Side-chain replacements in a minibinder against a Streptomyces C2 domain-containing protein

The target is a C2 domain-containing protein from Streptomyces.

Target sequence: MGVLKIGRLECIKQEDWNGKDDIYITINGGKPVYSTQIGEDGKRDINKSFRFEGDVAVVRMYESDSADDDDLLGEQVPLAGYGEMKFREDDAYYTLSYKLEP

Starting binder sequence: QQSAANLSPAQRNRIEMEGQDRGQDLLDAAARGGEVTENEIRRIVDEAIRQNPVMERRRRAYLEWLLRRVMRRQRKARRKRRKQ

Here is the predicted structure of the unmutated complex.
Amino acid sequence: MGVLKIGRLECIKQEDWNGKDDIYITINGGKPVYSTQIGEDGKRDINKSFRFEGDVAVVRMYESDSADDDDLLGEQVPLAGYGEMKFREDDAYYTLSYKLEP
Amino acid sequence: QQSAANLSPAQRNRIEMEGQDRGQDLLDAAARGGEVTENEIRRIVDEAIRQNPVMERRRRAYLEWLLRRVMRRQRKARRKRRKQ
Repeated sequence: MGVLKIGRLECIKQEDWNGKDDIYITINGGKPVYSTQIGEDGKRDINKSFRFEGDVAVVRMYESDSADDDDLLGEQVPLAGYGEMKFREDDAYYTLSYKLEP
Repeated sequence: QQSAANLSPAQRNRIEMEGQDRGQDLLDAAARGGEVTENEIRRIVDEAIRQNPVMERRRRAYLEWLLRRVMRRQRKARRKRRKQ
């Protein structure tokens, strides 16, 4: 059991070139803990803490498309106590800053 | 030899981020069809633990996750190669 604080989301390169991405984030396969519409150079201050079960937080980011199945943009497990997670699959590039609570 | 007590919080965190980056490199190599053995993963684990021994439980859990994930990606890559 632990607590993951997610700070800032940044979109460095969006997955969809002709509009904004609808992204969402899950932790350990649960329901989305955050979702937003964001485009390149966009920033979102999330600044929320999320409790997770088990010894690690498996953080996944998806892009939601109304026409097709959601695209996985990446899967990260934070090891360091704070830093950034990078989500770079499917020609996208997002970062999430984070801090693991003791 | 230097003790962990001489490392600043930022220095310890930087070492942990470096371990996280090395784990990602293994995942990428496995996805490209590279052969990554369990022994190689465990060696990286042991090296990371040696550099920052005070964080045993989180490091162990991270590295167990990394082991499972790399092996899954390697099996997937082998299936693609077999079906060519």

Every effect described here comes from a computer's assessment of a predicted complex, so neither the structures nor the outcomes are measured.

Q: Arg69, in the binder's third helix, lies against the target's Glu75 and forms a salt bridge with it. What does Arg69→Lys do?

A: The replacement is predicted to be neutral. Lysine keeps both the packing and the salt bridge, so either positive side chain seems to serve here. The starting design remains the parent sequence.

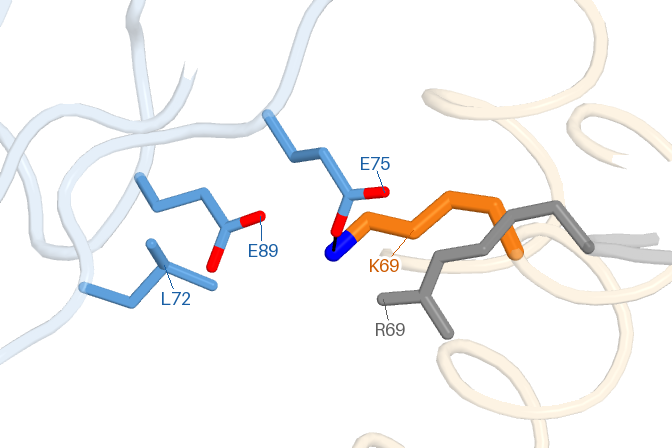
Arg69→Lys near target Leu72, Glu75 and Glu89, with the old side chain in gray, the new one in orange and target residues in blue. The close-ups each come from a single predicted structure, whose polar contacts are dashed; only those that persist from model to model count as bonds in the text.

Q: In the binder's first helix, Glu16 rests on the target's Ala80. How does reversing its charge with Glu16→Arg fare?

A: This candidate scores below the parent sequence. It cannot be placed reliably on the target, so there are no contacts to explain the decline.

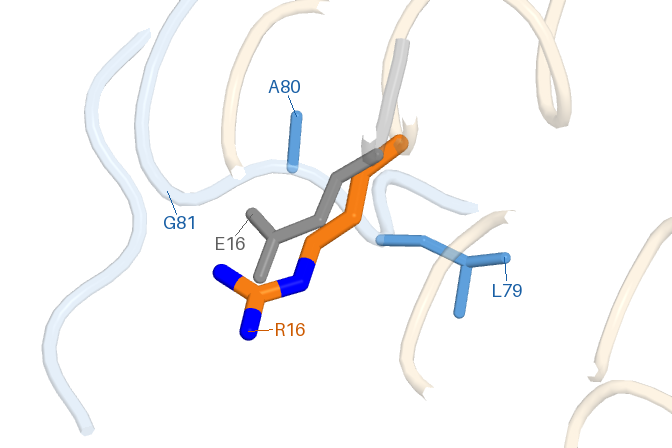
Glu16→Arg beside target Leu79, Ala80 and Gly81.

Q: Binder Met17 touches target Ala80, while Trp65 in the third helix covers target Val58, Glu75 and Val77. What follows from Met17→Ile with Trp65→Leu?

A: The pair is predicted to impair binding, and the binder's position becomes uncertain. Leucine may be too small to cover the surface under the tryptophan ring, though either replacement could be responsible.

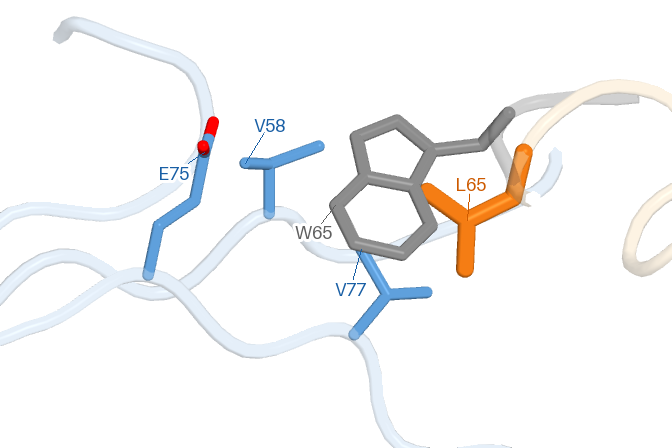
Trp65→Leu, laid onto the parent sequence's pose, with target Val58, Glu75 and Val77.

Q: Suppose the first helix takes Glu16→Ala and Leu27→Gln together. The glutamate touches target Ala80, and the leucine has no consistent partner on the target. Which way does the prediction move?

A: The modelled interface improves greatly, and this candidate becomes the parent sequence. Ala16 still sits on target Ala80, while Gln27 only grazes target Glu75, Gln76 and Glu89. Binder Asp21 and Asp28 gain salt bridges to target Lys86 and Arg88 respectively, and Met17 reaches target Gly83, although Arg58 leaves target Leu100. A small residue at 16 may let the helix settle closer, but the two replacements are not tested apart.

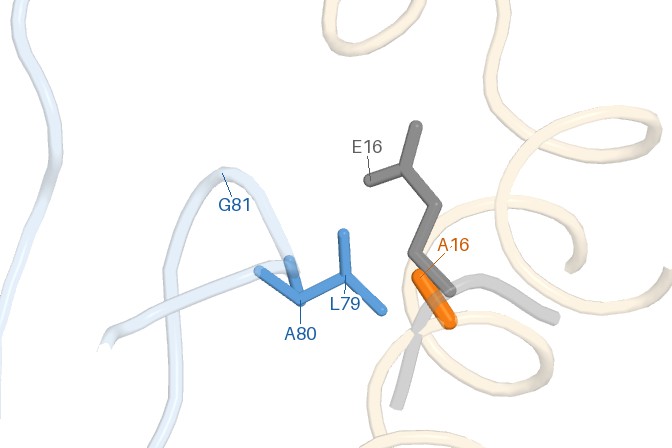
Glu16→Ala with target Leu79, Ala80 and Gly81.

Q: Arg73, in the binder's third helix, leans on target Glu89 and pairs with its charge. What is the effect of Arg73→Leu?

A: Predicted affinity is about the same, and the parent sequence stays. Leucine makes no lasting target contact, and binder Arg58 loses a hydrogen bond to the backbone of target Asp55. The salt bridge from position 73 apparently contributes little.

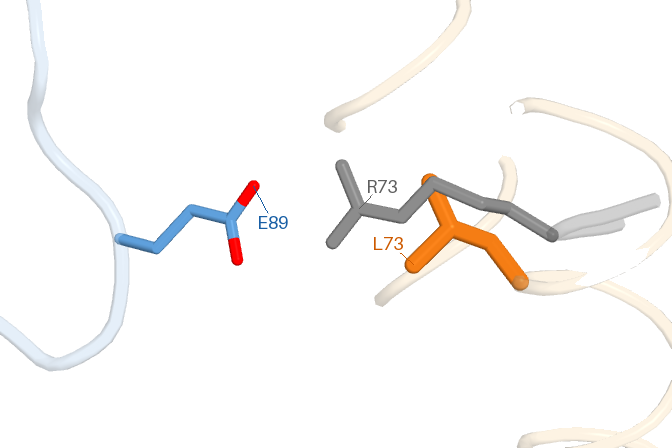
Arg73→Leu and target Glu89.

Q: Binder Gln20, in the first helix, lies on target Pro78 and Leu79 and hydrogen bonds to Tyr98 and the backbone of Leu79, Ala80 and Glu84. Binder Arg69 now pairs with target Glu75 and Glu89. What happens with Gln20→Arg and Arg69→His?

A: Predicted affinity is far lower, and no dependable arrangement of the complex emerges. Arginine cannot reproduce an amide's hydrogen bonding, and histidine is short and mostly uncharged, so both may contribute.

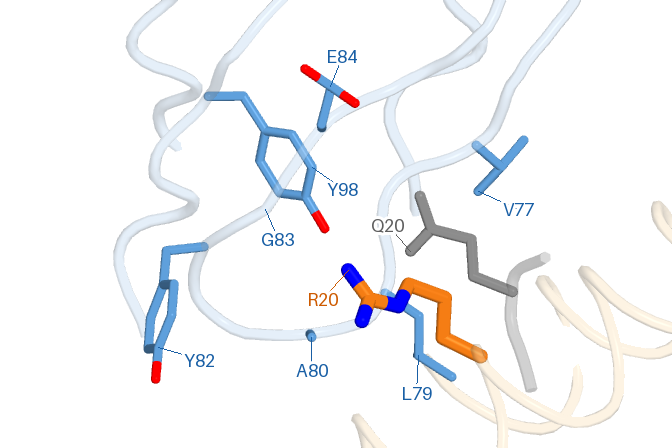
Gln20→Arg among target residues including Leu79, Ala80, Glu84 and Tyr98.

Q: Binder Asn13 touches target Tyr82 and hydrogen bonds to the backbone there and at Gly81. Binder Asp28 pairs with target Arg88, and Ala61 rests on target Val56. How do Asn13→Phe, Asp28→Asn and Ala61→Gly fare together?

A: They are predicted to be strongly deleterious. Phe13 meets target Tyr82 and Gly83 without the hydrogen bonds, Asn28 loses the salt bridge, and Gly61 only brushes target Asp55 and Val56. Binder Met17 and Gln20 also lose contacts with target Ala80. Lost polar bonds and glycine's tendency to loosen a helix are both plausible causes.

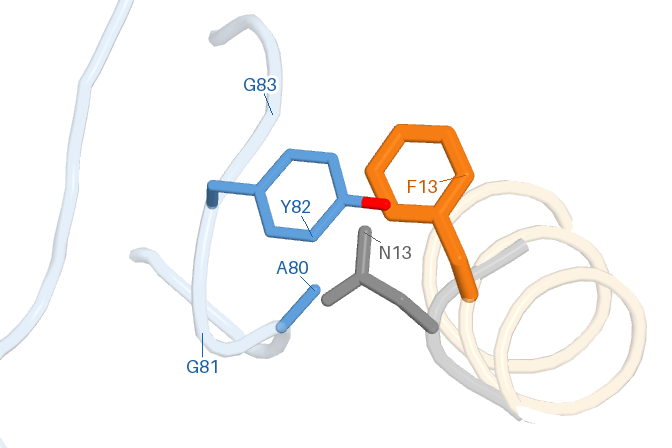
Asn13→Phe beside target Ala80, Gly81, Tyr82 and Gly83.

Q: Ala48, in the binder's second helix, is just within reach of target Leu79. What does Ala48→Thr bring?

A: The candidate scores about level with the parent sequence and is set aside. Thr48 settles against target Leu79 and binder Met55 against target Ala80, but the binder's Met17 and Asp21 lose target Gly83 and Lys86 respectively. The gains and losses may cancel.

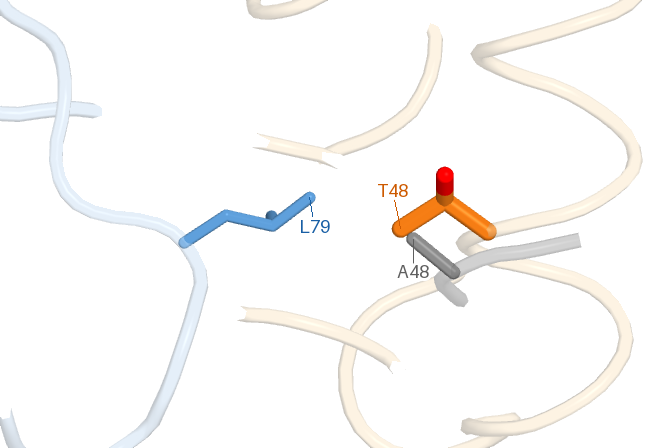
Ala48→Thr and target Leu79.

Q: Binder Gln20 hydrogen bonds to the target's backbone and Tyr98, while binder Asp25 and Asp28 both pair with target Arg88. What comes of Gln20→Ile, Asp25→Glu and Asp28→Ser, all in the first helix?

A: The modelled interface deteriorates sharply. Ile20 still touches target Leu79, but its side chain cannot form hydrogen bonds, and neither Glu25 nor Ser28 holds on to the target. The missing polar contacts probably explain the drop, though their shares cannot be separated.

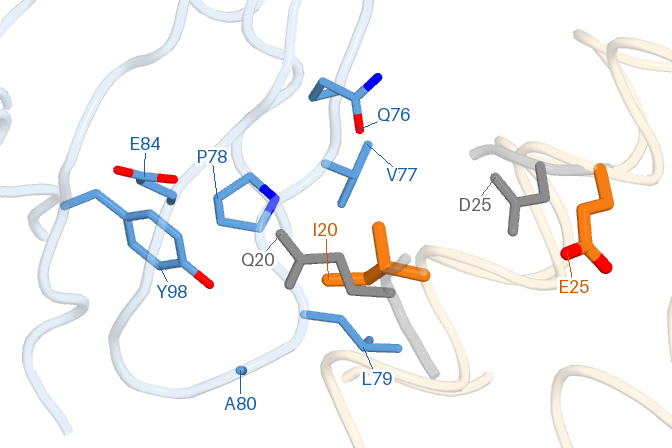
Gln20→Ile and Asp25→Glu with target residues including Pro78, Leu79, Ala80 and Tyr98.

Q: Gly19, in the binder's first helix, makes no regular contact with the target. How does Gly19→Leu compare?

A: It is predicted to improve binding and joins the parent sequence. Leu19 lies against target Leu79, as Ala16 now does, and binder Gln20 and Arg58 gain packing with target Tyr98 and Leu100 respectively. Some contacts go, including that of binder Ile49 with target Leu79. Leucine probably helps by burying hydrophobic surface, and may also steady the helix.

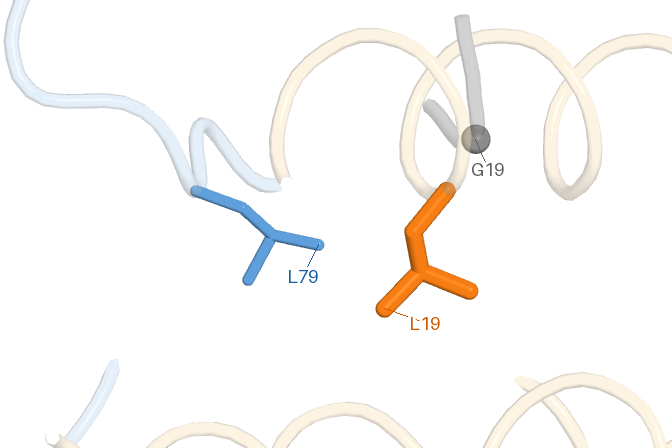
Gly19→Leu next to target Leu79.

Q: With the binder's Leu19 resting on target Leu79, what does Leu19→Met do?

A: Predicted affinity is lower. Methionine still reaches target Leu79, but binder Gln20 loses its packing with target Tyr98 and trades a backbone bond at Glu84 for one at Ala80. Branched leucine may fit this spot more snugly than a flexible chain does.

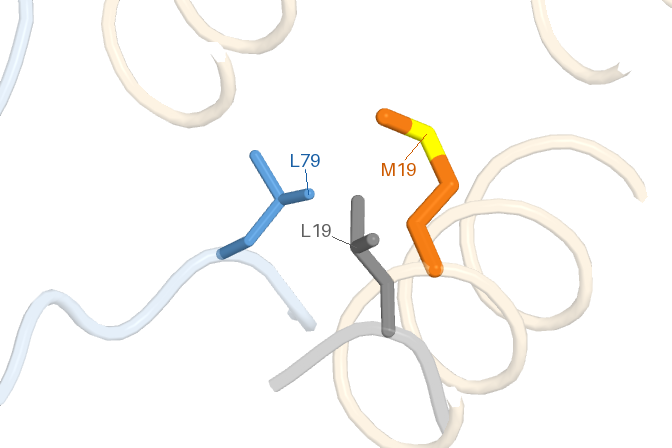
Leu19→Met next to target Leu79.

Q: The binder's Trp65 spreads across target Val58, Glu75, Gln76 and Val77 and hydrogen bonds to Glu75. What is predicted for Trp65→Thr?

A: This candidate scores far below the parent sequence. Threonine has no stable hold on the target, and binder Arg58 loses its contacts with target Asp55 and Leu100. In keeping with the earlier candidate carrying Leu65, this stretch of target strands seems to need a broad ring.

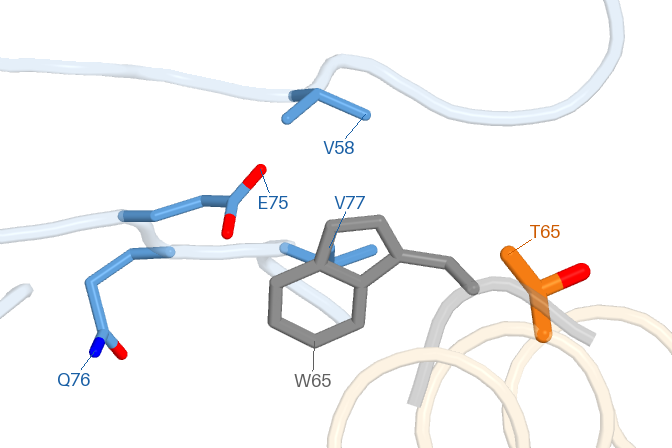
Trp65→Thr facing target Val58, Glu75, Gln76 and Val77.

Q: Binder Leu19 touches target Leu79, Asp28 pairs with target Arg88, and Arg69 pairs with target Glu75 and Glu89. Where do Leu19→Gly, Asp28→Leu and Arg69→Lys lead?

A: Together they are predicted to impair binding severely. Gly19 and Leu28 fall out of contact, Lys69 keeps only target Glu75, and binder Asp25 also loses target Arg88. The earlier comparison of glycine with leucine makes position 19 a likely contributor. Lysine at 69 is neutral in the starting design, but may cost more here.

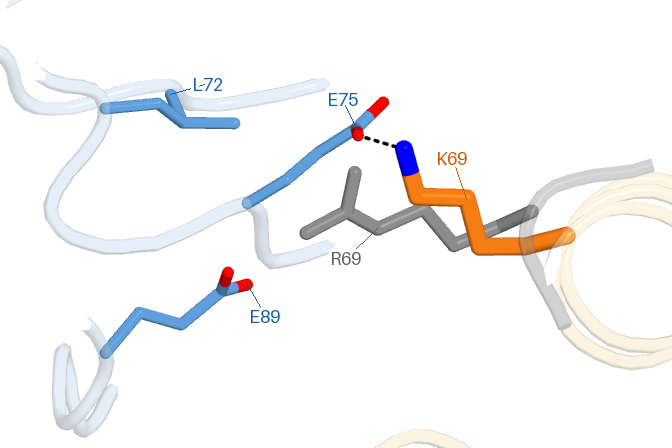
Arg69→Lys with target Leu72, Glu75 and Glu89.

Q: Arg59, in the binder's third helix, only skims target Leu79. What about Arg59→Tyr?

A: The replacement is predicted to be beneficial and is carried forward. Tyr59 and its neighbour Arg58 both press against target Leu79, although binder Asn13 loses its bond to the backbone of target Tyr82. An aromatic ring is probably a better partner for leucine than a charged side chain is.

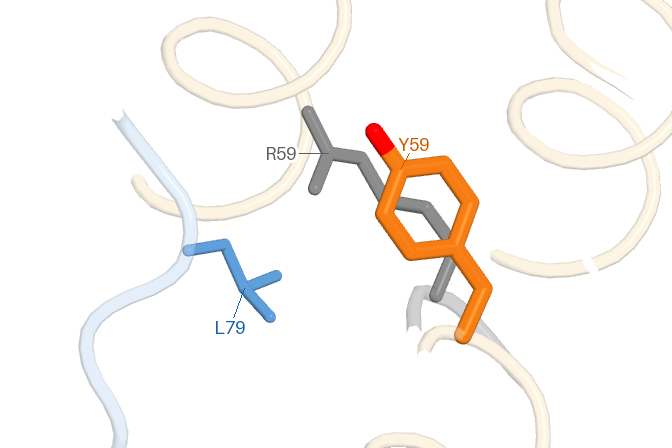
Arg59→Tyr beside target Leu79.

Q: In this parent sequence, binder Arg73 makes only glancing contact with target Glu89. How does Arg73→Lys fare?

A: The modelled interface is about as good as before, so the parent sequence stands. Lysine forms a salt bridge with target Glu89, again suggesting that a charge pair from this position counts for little.

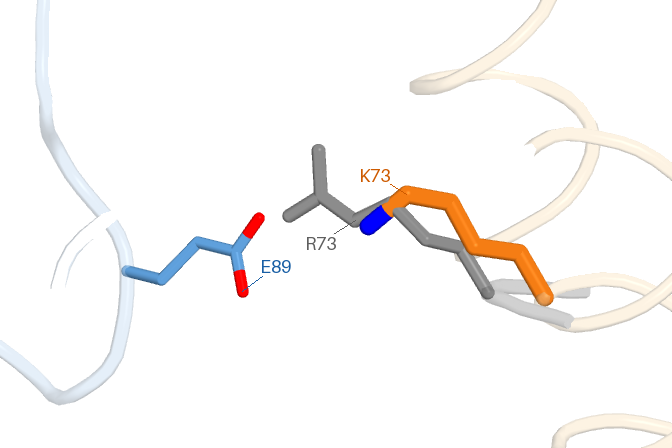
Arg73→Lys and target Glu89.

Q: Binder Ala16 sits against target Leu79 and Ala80. What results from Ala16→Thr?

A: The modelled interface deteriorates. Threonine keeps both contacts, but binder Leu19 comes away from target Leu79, and Gln20 loses target Pro78 and its hydrogen bond to target Tyr98. Extra bulk may displace the helix, which would also fit the results for glutamate and arginine here.

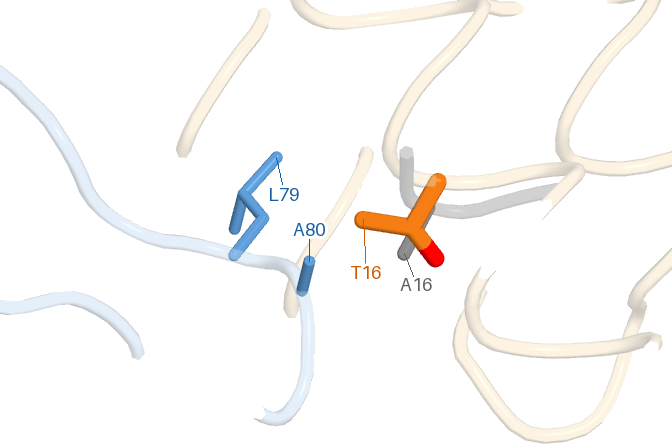
Ala16→Thr with target Leu79 and Ala80.

Q: In the binder's third helix, Arg57 pairs with target Asp55, Arg58 bonds to that residue's backbone and touches target Leu79, and Tyr62 covers target Val77 and Leu79. What do Arg57→Tyr, Arg58→Glu and Tyr62→Asp do together?

A: Predicted affinity is much lower, and the binder finds no trustworthy placement. The new negative charges would face an aspartate and a hydrophobic patch, both probably unfavorable, but no single replacement can be blamed.

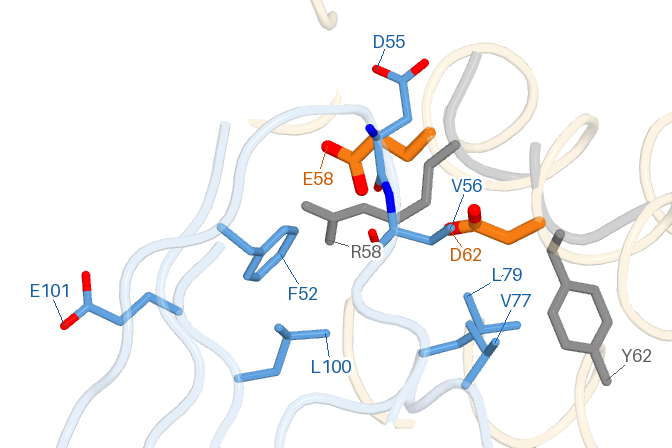
Arg58→Glu and Tyr62→Asp, laid onto the parent sequence's pose, with target residues including Asp55, Val77 and Leu79.

Q: Binder Met17 now only grazes target Ala80, Leu26 in the same helix has no settled target contact, and Arg73 brushes target Glu89. What follows from Met17→Phe, Leu26→Met and Arg73→Leu?

A: The candidate scores above the parent sequence and takes its place. Phe17 lies on target Ala80 and Tyr82, Met26 stays out of contact, and Leu73 hardly meets target Glu89. Binder Lys76 gains salt bridges to target Glu89 and Asp90. Aromatic packing and these charge pairs are both plausible reasons, but their effects are not isolated.

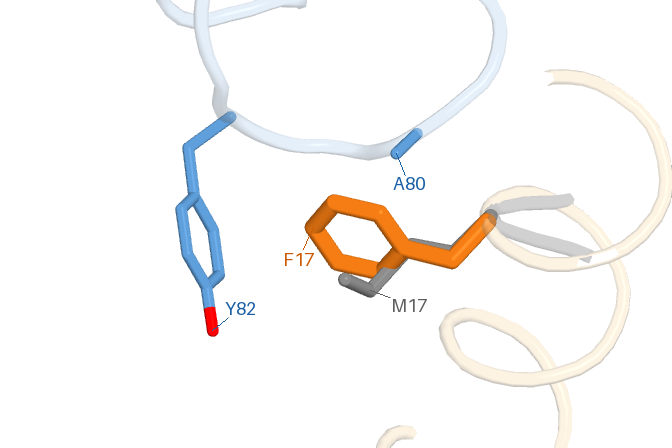
Met17→Phe beside target Ala80 and Tyr82.

Q: Binder Gln20 rests on target Pro78 and Leu79, bonding to Tyr98 and the backbone of Leu79 and Ala80. What does Gln20→Arg do alone?

A: It is predicted to be deleterious. Arginine makes only faint contact with target Leu79, Gly83, Glu84 and Tyr98, and binder Arg58 slips off target Leu79. Glutamine's length and amide group appear to match this loop, consistent with every candidate that replaces it.

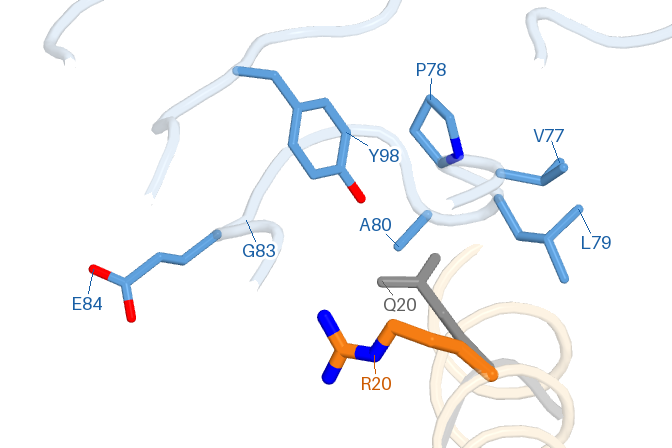
Gln20→Arg among target residues including Pro78, Leu79, Ala80 and Tyr98.

The best design overall carries Glu16→Ala, Met17→Phe, Gly19→Leu, Leu26→Met, Leu27→Gln, Arg59→Tyr and Arg73→Leu. It scores far above the starting design, and its interface is predicted with confidence.

Final binder sequence: QQSAANLSPAQRNRIAFELQDRGQDMQDAAARGGEVTENEIRRIVDEAIRQNPVMERRYRAYLEWLLRRVMRLQRKARRKRRKQ

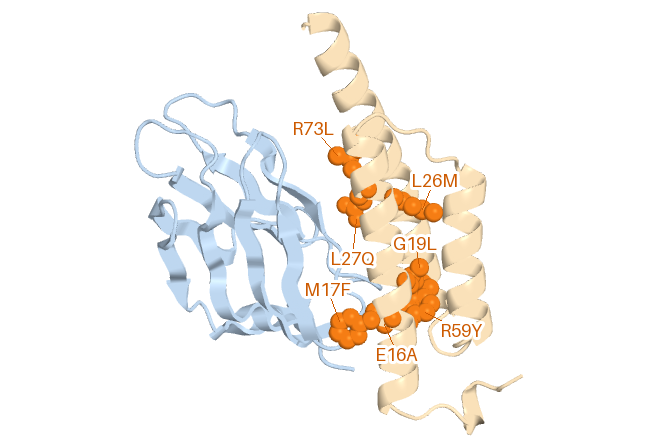
The whole final complex, with the target in pale blue, the binder in pale orange and side chains that differ from the start as orange spheres.

The predictions favor a binder that surrounds the target's Leu79 with nonpolar surface while hydrogen bonding to the nearby loop backbone. On the binder's first helix, that means a small alanine at 16, leucine at 19 and glutamine at 20. On the third, it means tyrosine at 59, with tryptophan at 65 lying across the neighbouring target strands. Binder Asn13, Phe17, Ala61 and Tyr62 also look useful, though the evidence comes only from combined replacements.

Around this core, the modelled complex places positive binder residues near target acids: Arg57 and Arg58 by Asp55, and Arg69, Arg72 and Lys76 by the group of Glu75, Glu89 and Asp90. Binder position 73 tolerates losing its charge. The predictions argue against bulk at binder position 16, glycine or methionine at 19, loss of the amide at 20, a small residue at 65 and, less certainly, acids at 58 and 62.